Reading a minibinder interface through its mutants

The target is a DUF3846 domain-containing protein from Bacillota.

Target sequence: MKCLLIRPGQQPEEAVISDDLQSIQRFLGGPVEAIPFSLDWAAILSNANGPFHEEAEPNRVHKGEMIYGPFLVVGAARTRYKSLNAEQMERYKDMFRLDGDGE

Starting binder sequence: MDLEAALRSIDGATVDVQPDPDDGNTVYLVFVELPDGSVALMNILESPDGTRSRAKLYLLAVEDEETARAYARRFEERLGVDFDLRIAQ

All structures and binding outcomes here come from computation, and none has been measured.

Q: What happens when the starting binder, our first template, takes the swaps R54Y and Y58P?

A: The mutant is predicted to bind far worse, with no reliable placement on the target. In the template, loop residue Arg54 rests against the target's Phe52, and Tyr58 on strand 5 covers the target's Ile35 and Pro36. Proline removes that ring and a backbone hydrogen-bond donor, so it may disrupt the strand, though either swap could be responsible.

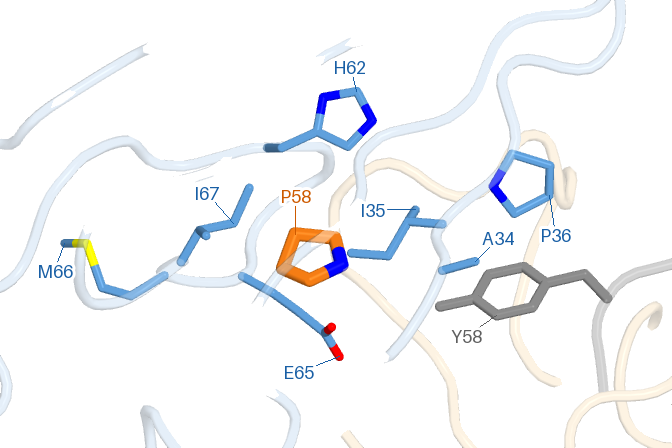
Y58P is laid onto the template's pose near target Ile35 and Pro36, with the old side chain gray, the new one orange and target residues blue. The close-ups each come from a single predicted structure, whose polar contacts are dashed; only those that persist from model to model count as bonds in the text.

Q: What about A88E and Q89N, at the binder's tail?

A: Predicted binding is about the same. Glu88 keeps alanine's contact with the target's Ser38 and adds a salt bridge to its Lys63, while Asn89 loses the backbone hydrogen bond that Gln89 makes to Ser38. The target's Glu33 also trades partners, from binder Lys56 to Arg54. Gains and losses may cancel.

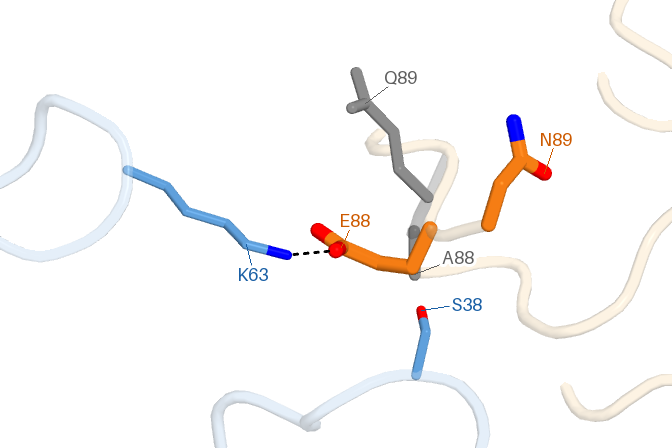
A88E and Q89N are shown with target Ser38 and Lys63.

Q: How does the binder fare with D23F and R86N?

A: It is predicted to bind about as well as the template. Loop residue Asp23 only grazes the target's Asn49, whereas Phe23 lies against Asn49, Phe52 and His53. On strand 6, however, Asn86 gives up arginine's salt bridge to target Glu65, and binder Leu29 and Leu60 lose contact with target Ala34 and Ser38, respectively. These losses perhaps offset the ring's contribution.

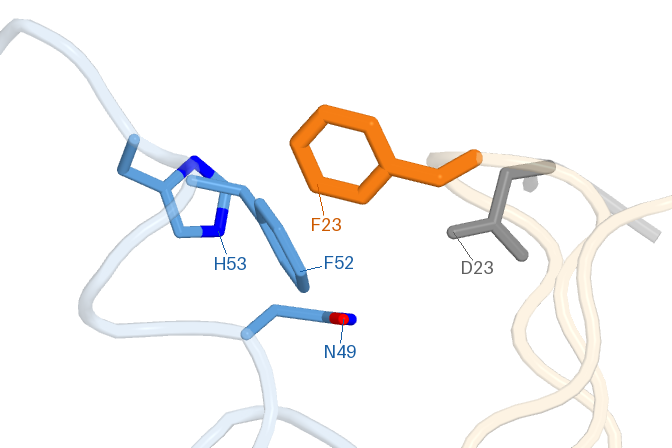
D23F is shown with target Asn49, Phe52 and His53.

Q: Does pairing T14E with L29I make a difference?

A: The prediction is essentially unchanged. On strand 1, Thr14 touches the target's Thr79; Glu14 hydrogen-bonds to it and forms a salt bridge with the neighboring Arg78. On strand 2, Ile29 adds target Val32 to leucine's contact with Ala34. Small contacts disappear elsewhere, including the binder's Ala88 against the target's Ser38, and the template stays.

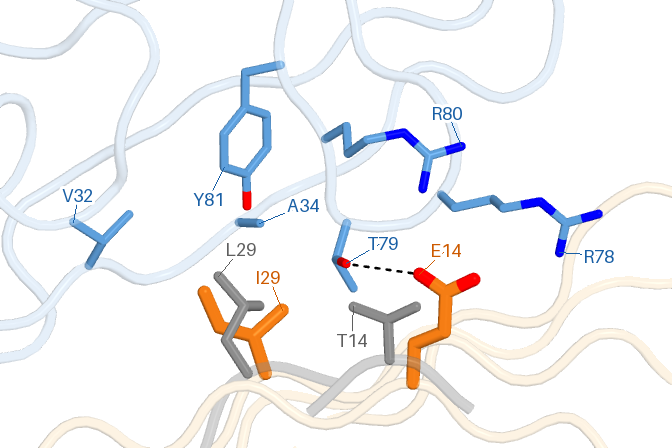
L29I and T14E are shown with target Val32, Ala34, Arg78 and Thr79.

Q: Suppose isoleucine goes in at two sites, as V27I and R54I?

A: This mutant is predicted to bind worse. Ile27 on strand 2 meets the target's Pro31 and Ala48, just as valine does, and Ile54 still touches the target's Phe52. The contacts do not explain the decline.

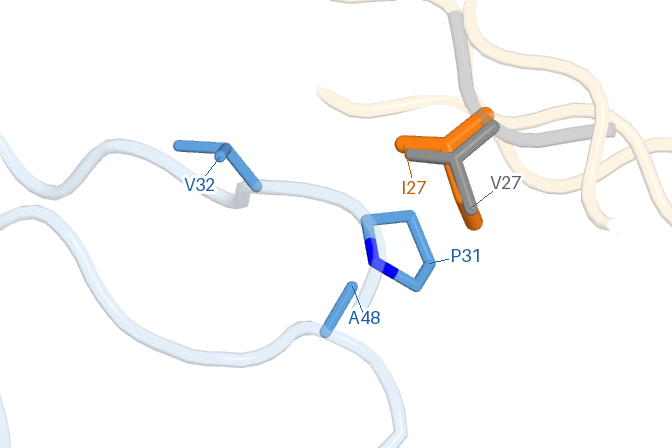
V27I is shown with target Pro31, Val32 and Ala48.

Q: What follows from L29K with Y58W?

A: The binder is expected to bind far worse, and its position on the target becomes uncertain. The template's Leu29 and Tyr58 cover a nonpolar stretch of the target, Ala34 through Pro36. Lysine would bring a charge there and tryptophan a bulkier ring, and either might spoil the fit.

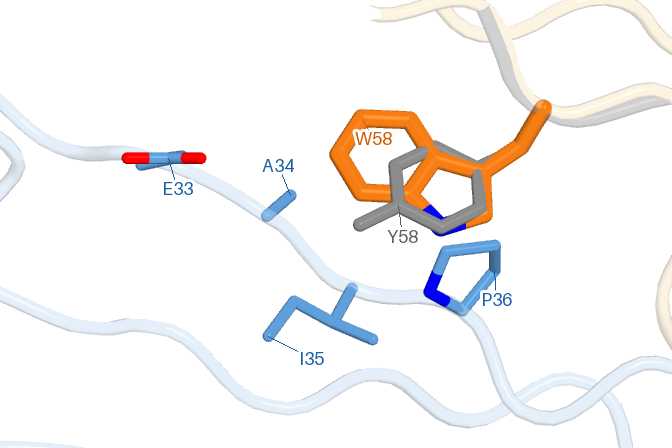
Y58W is laid onto the template's pose beside target Glu33, Ala34, Ile35 and Pro36.

Q: And if L29I is combined with A61R?

A: The mutant is predicted to bind better. Ile29 again reaches the target's Val32 as well as Ala34. Loop residue Ala61 has no lasting contact, but the longer Arg61 reaches the target's Trp41, and arginine's flat, charged tip generally suits an aromatic ring. Since L29I gave no net gain alongside T14E, Arg61 is a plausible contributor, but neither swap is tested alone. Both enter the template.

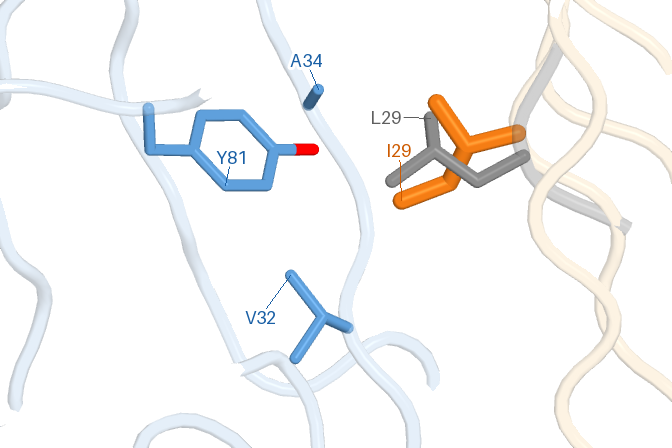
L29I is shown with target Val32, Ala34 and Tyr81.

Q: What do K56E and L60K do on strand 5?

A: They give a mutant predicted to bind far worse, without a dependable pose. The template's Lys56 forms salt bridges with the target's Glu33 and Glu65, so a glutamate would probably be repelled. Meanwhile, Lys60 puts a charge where leucine rests on the target's nonpolar Pro36.

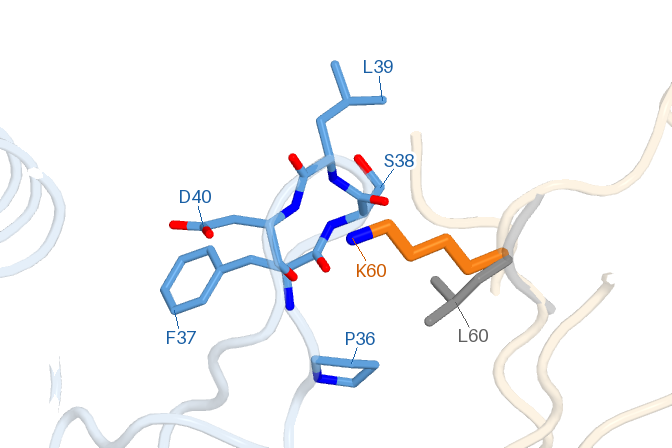
L60K is laid onto the template's pose near target Pro36, Phe37 and Ser38.

Q: Where do F31E and K56N leave the binder?

A: It is predicted to bind far worse, and no convincing complex emerges. Phe31 on strand 2 lies against the target's Arg78 in the template. Glutamate might seem a natural partner for arginine, but it sacrifices the ring's broad surface. Neutral Asn56 cannot keep lysine's salt bridges to target Glu33 and Glu65, and losing that positive charge is common to this mutant and the previous one.

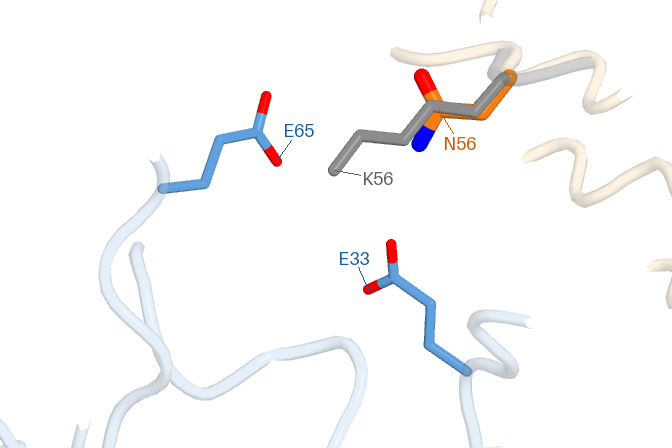
K56N is laid onto the template's pose beside target Glu33 and Glu65.

Q: How about D16F together with R54T?

A: Far worse binding is predicted. Phe16 on strand 1 touches the target's Leu21, as aspartate already does, so its bulk finds no new partner. The short Thr54 loses arginine's contact with the target's Phe52. That loss or an awkward ring could account for the drop.

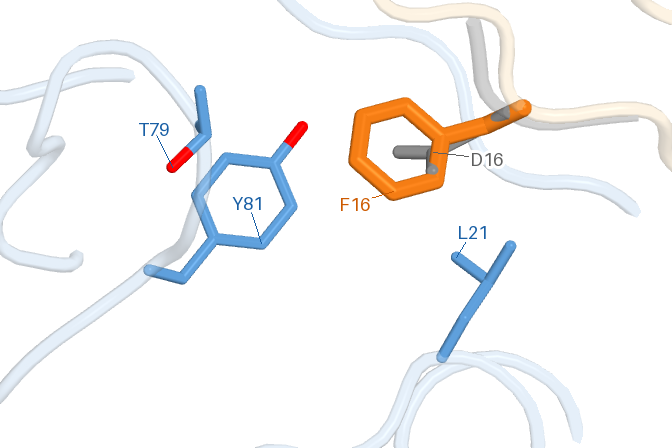
D16F is shown with target Leu21, Thr79 and Tyr81.

Q: What if two leucines turn polar, through L41E and L60Q?

A: The mutant is predicted to bind far worse and has no trustworthy pose. In the template, Leu41 on strand 3 contacts the target's Ala34 and Pro36, and Leu60 also meets Pro36. Burying polar groups there would likely cost them their water without offering good replacement partners.

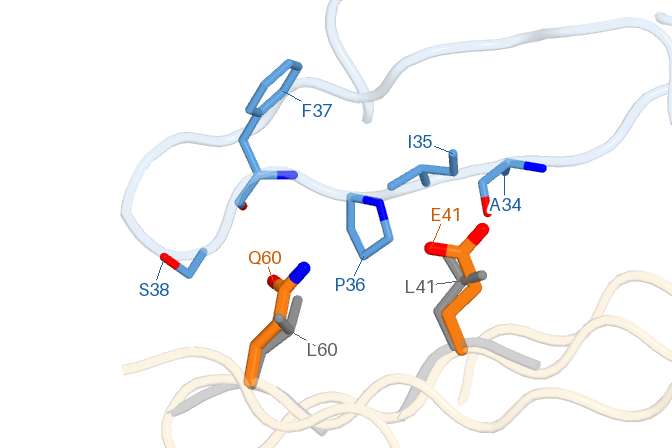
L60Q and L41E are laid onto the template's pose near target Ala34, Pro36 and Ser38.

Q: What is the effect of Q18L and F31Y?

A: The pair leaves the binder predicted to bind worse. Gln18 on strand 1 touches the target's Leu21, Pro31 and Val32, hydrogen-bonding to Gln25 and the Val32 backbone. Leu18 keeps only Leu21, and binder Asp20 also loses its hydrogen bond to target Asn49. Tyr31 preserves the ring contact with target Arg78, so the missing glutamine amide seems the likelier cause.

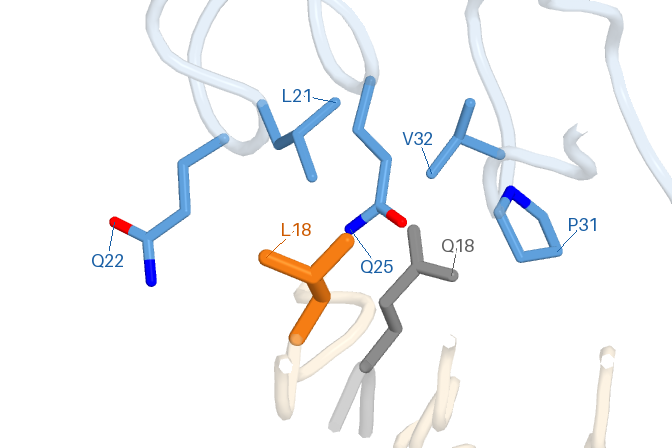
Q18L is shown with target Leu21, Gln25, Pro31 and Val32.

Q: What comes of D16L with F31H?

A: This one is predicted to bind better, and both swaps join the template. Leu16 keeps aspartate's contact with the target's Leu21 and extends to its Thr79. His31 stays against target Arg78, and binder Ile29 picks up target Glu33. A moderately sized nonpolar residue plausibly suits Leu21 better than a charge does, though histidine may share the credit.

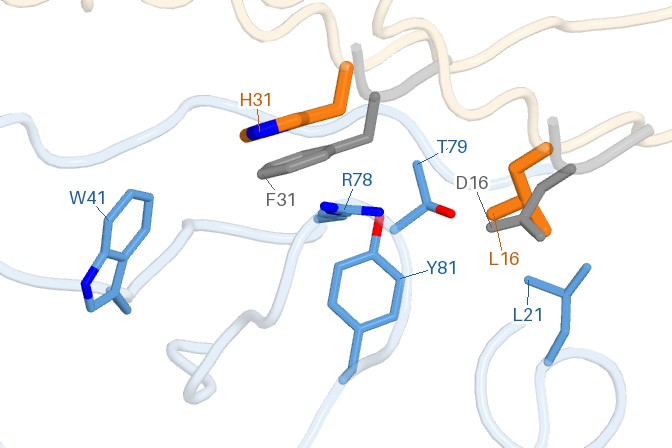
D16L and F31H are shown with target Leu21, Arg78, Thr79 and Tyr81.

Q: How does the template respond to T14D and E33D?

A: The mutant is predicted to bind better. In this template Thr14 simply touches the target's Arg78 and Thr79. Asp14 adds a salt bridge to Arg78 and hydrogen bonds to Thr79's side chain and backbone. On strand 2, binder Asp33 retains glutamate's salt bridge to Arg78, while binder Val39 and Leu60 gain contact with target Trp41. Shorter acids may hold this loop more precisely than glutamates. Both swaps are carried forward.

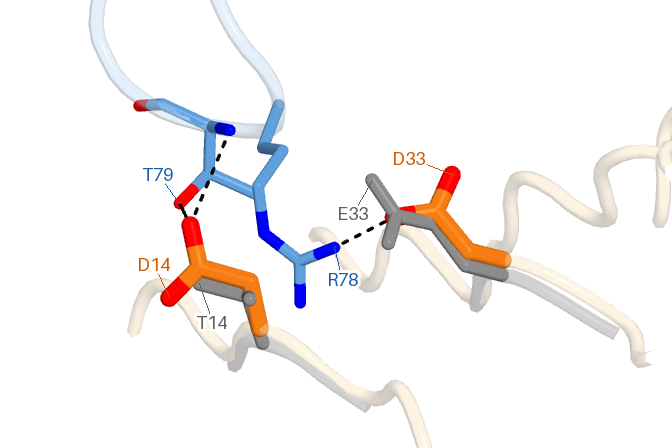
T14D and E33D are shown with target Arg78 and Thr79.

Q: What happens with A13F and L16F on strand 1?

A: The binder is now predicted to bind far worse. Ala13 merely brushes the target's Arg78, and Phe13 finds no stable partner. Phe16 keeps target Leu21 but loses Thr79, and binder Asp14 loses its hydrogen bond to the Thr79 backbone. Both mutants carrying Phe16 fare badly, suggesting that the ring fits poorly, although each has another swap.

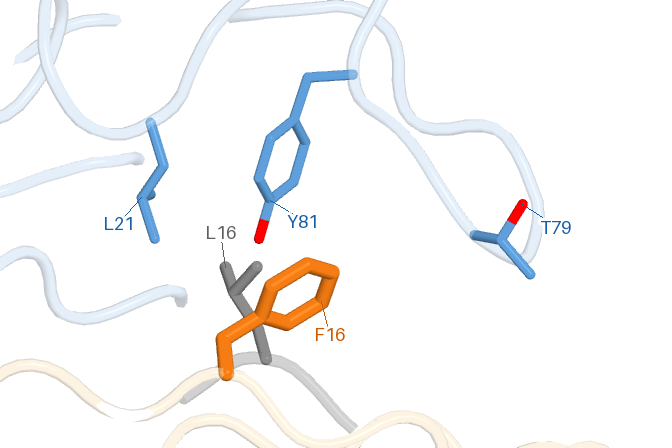
L16F is shown with target Leu21, Thr79 and Tyr81.

Q: What about D33N with R54E?

A: The mutant is predicted to bind far worse, with no credible docking position. Asn33 removes the charge that pairs with the target's Arg78. Glu54 replaces an arginine that hydrogen-bonds to the target's Asn49 and leans on its Phe52. Every mutant lacking Arg54 has a poorer prediction, which hints that its reach and charge matter, though it is never swapped alone.

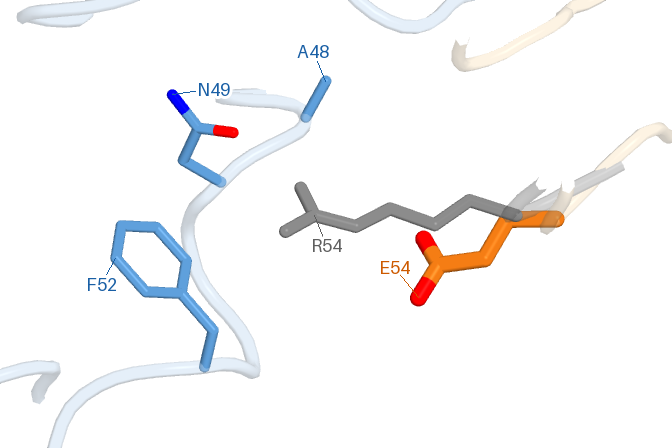
R54E is laid onto the template's pose near target Ala48, Asn49 and Phe52.

The best design overall carries T14D, D16L, L29I, F31H, E33D and A61R. It has a confidently modelled interface and is predicted to bind far better than the starting binder.

Final binder sequence: MDLEAALRSIDGADVLVQPDPDDGNTVYIVHVDLPDGSVALMNILESPDGTRSRAKLYLLRVEDEETARAYARRFEERLGVDFDLRIAQ

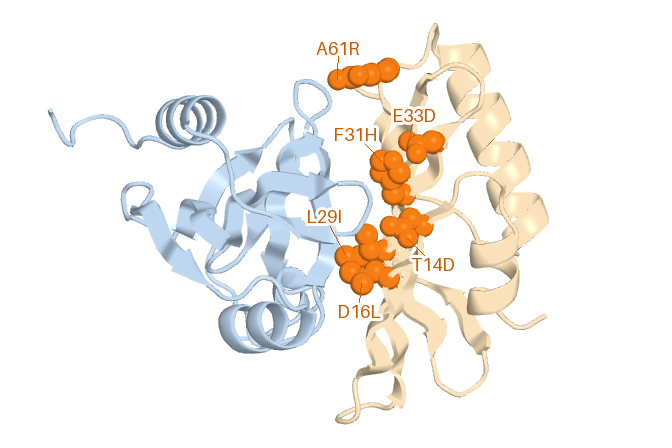
The whole final complex shows the target in pale blue and the binder in pale orange, with side chains that differ from the start as orange spheres.

What, then, does this target want? The predictions favor nonpolar cover for its strand from Val32 to Pro36, supplied by the binder's Ile29, Leu41, Tyr58 and Leu60, with Asn43 hydrogen-bonding to the target's Ala34 backbone. Near the target's Leu21, they favor leucine at binder position 16 and a hydrogen-bonding glutamine at 18. The target's Arg78 and Thr79 loop suits short acids at binder positions 14 and 33, with a ring at 31. Positive binder residues are favored elsewhere: Lys56 facing target Glu65, Arg54 by Asn49 and Phe52, and Arg61 against Trp41.

Since the swaps come in pairs, the cautions are inferences. The predictions argue against charged or polar replacements at binder positions 29, 41 and 60, proline or tryptophan at 58, phenylalanine at 16, and giving up Gln18, Arg54 or Lys56. Added contacts around binder positions 23 and 88 bring no net predicted gain in the pairings tried.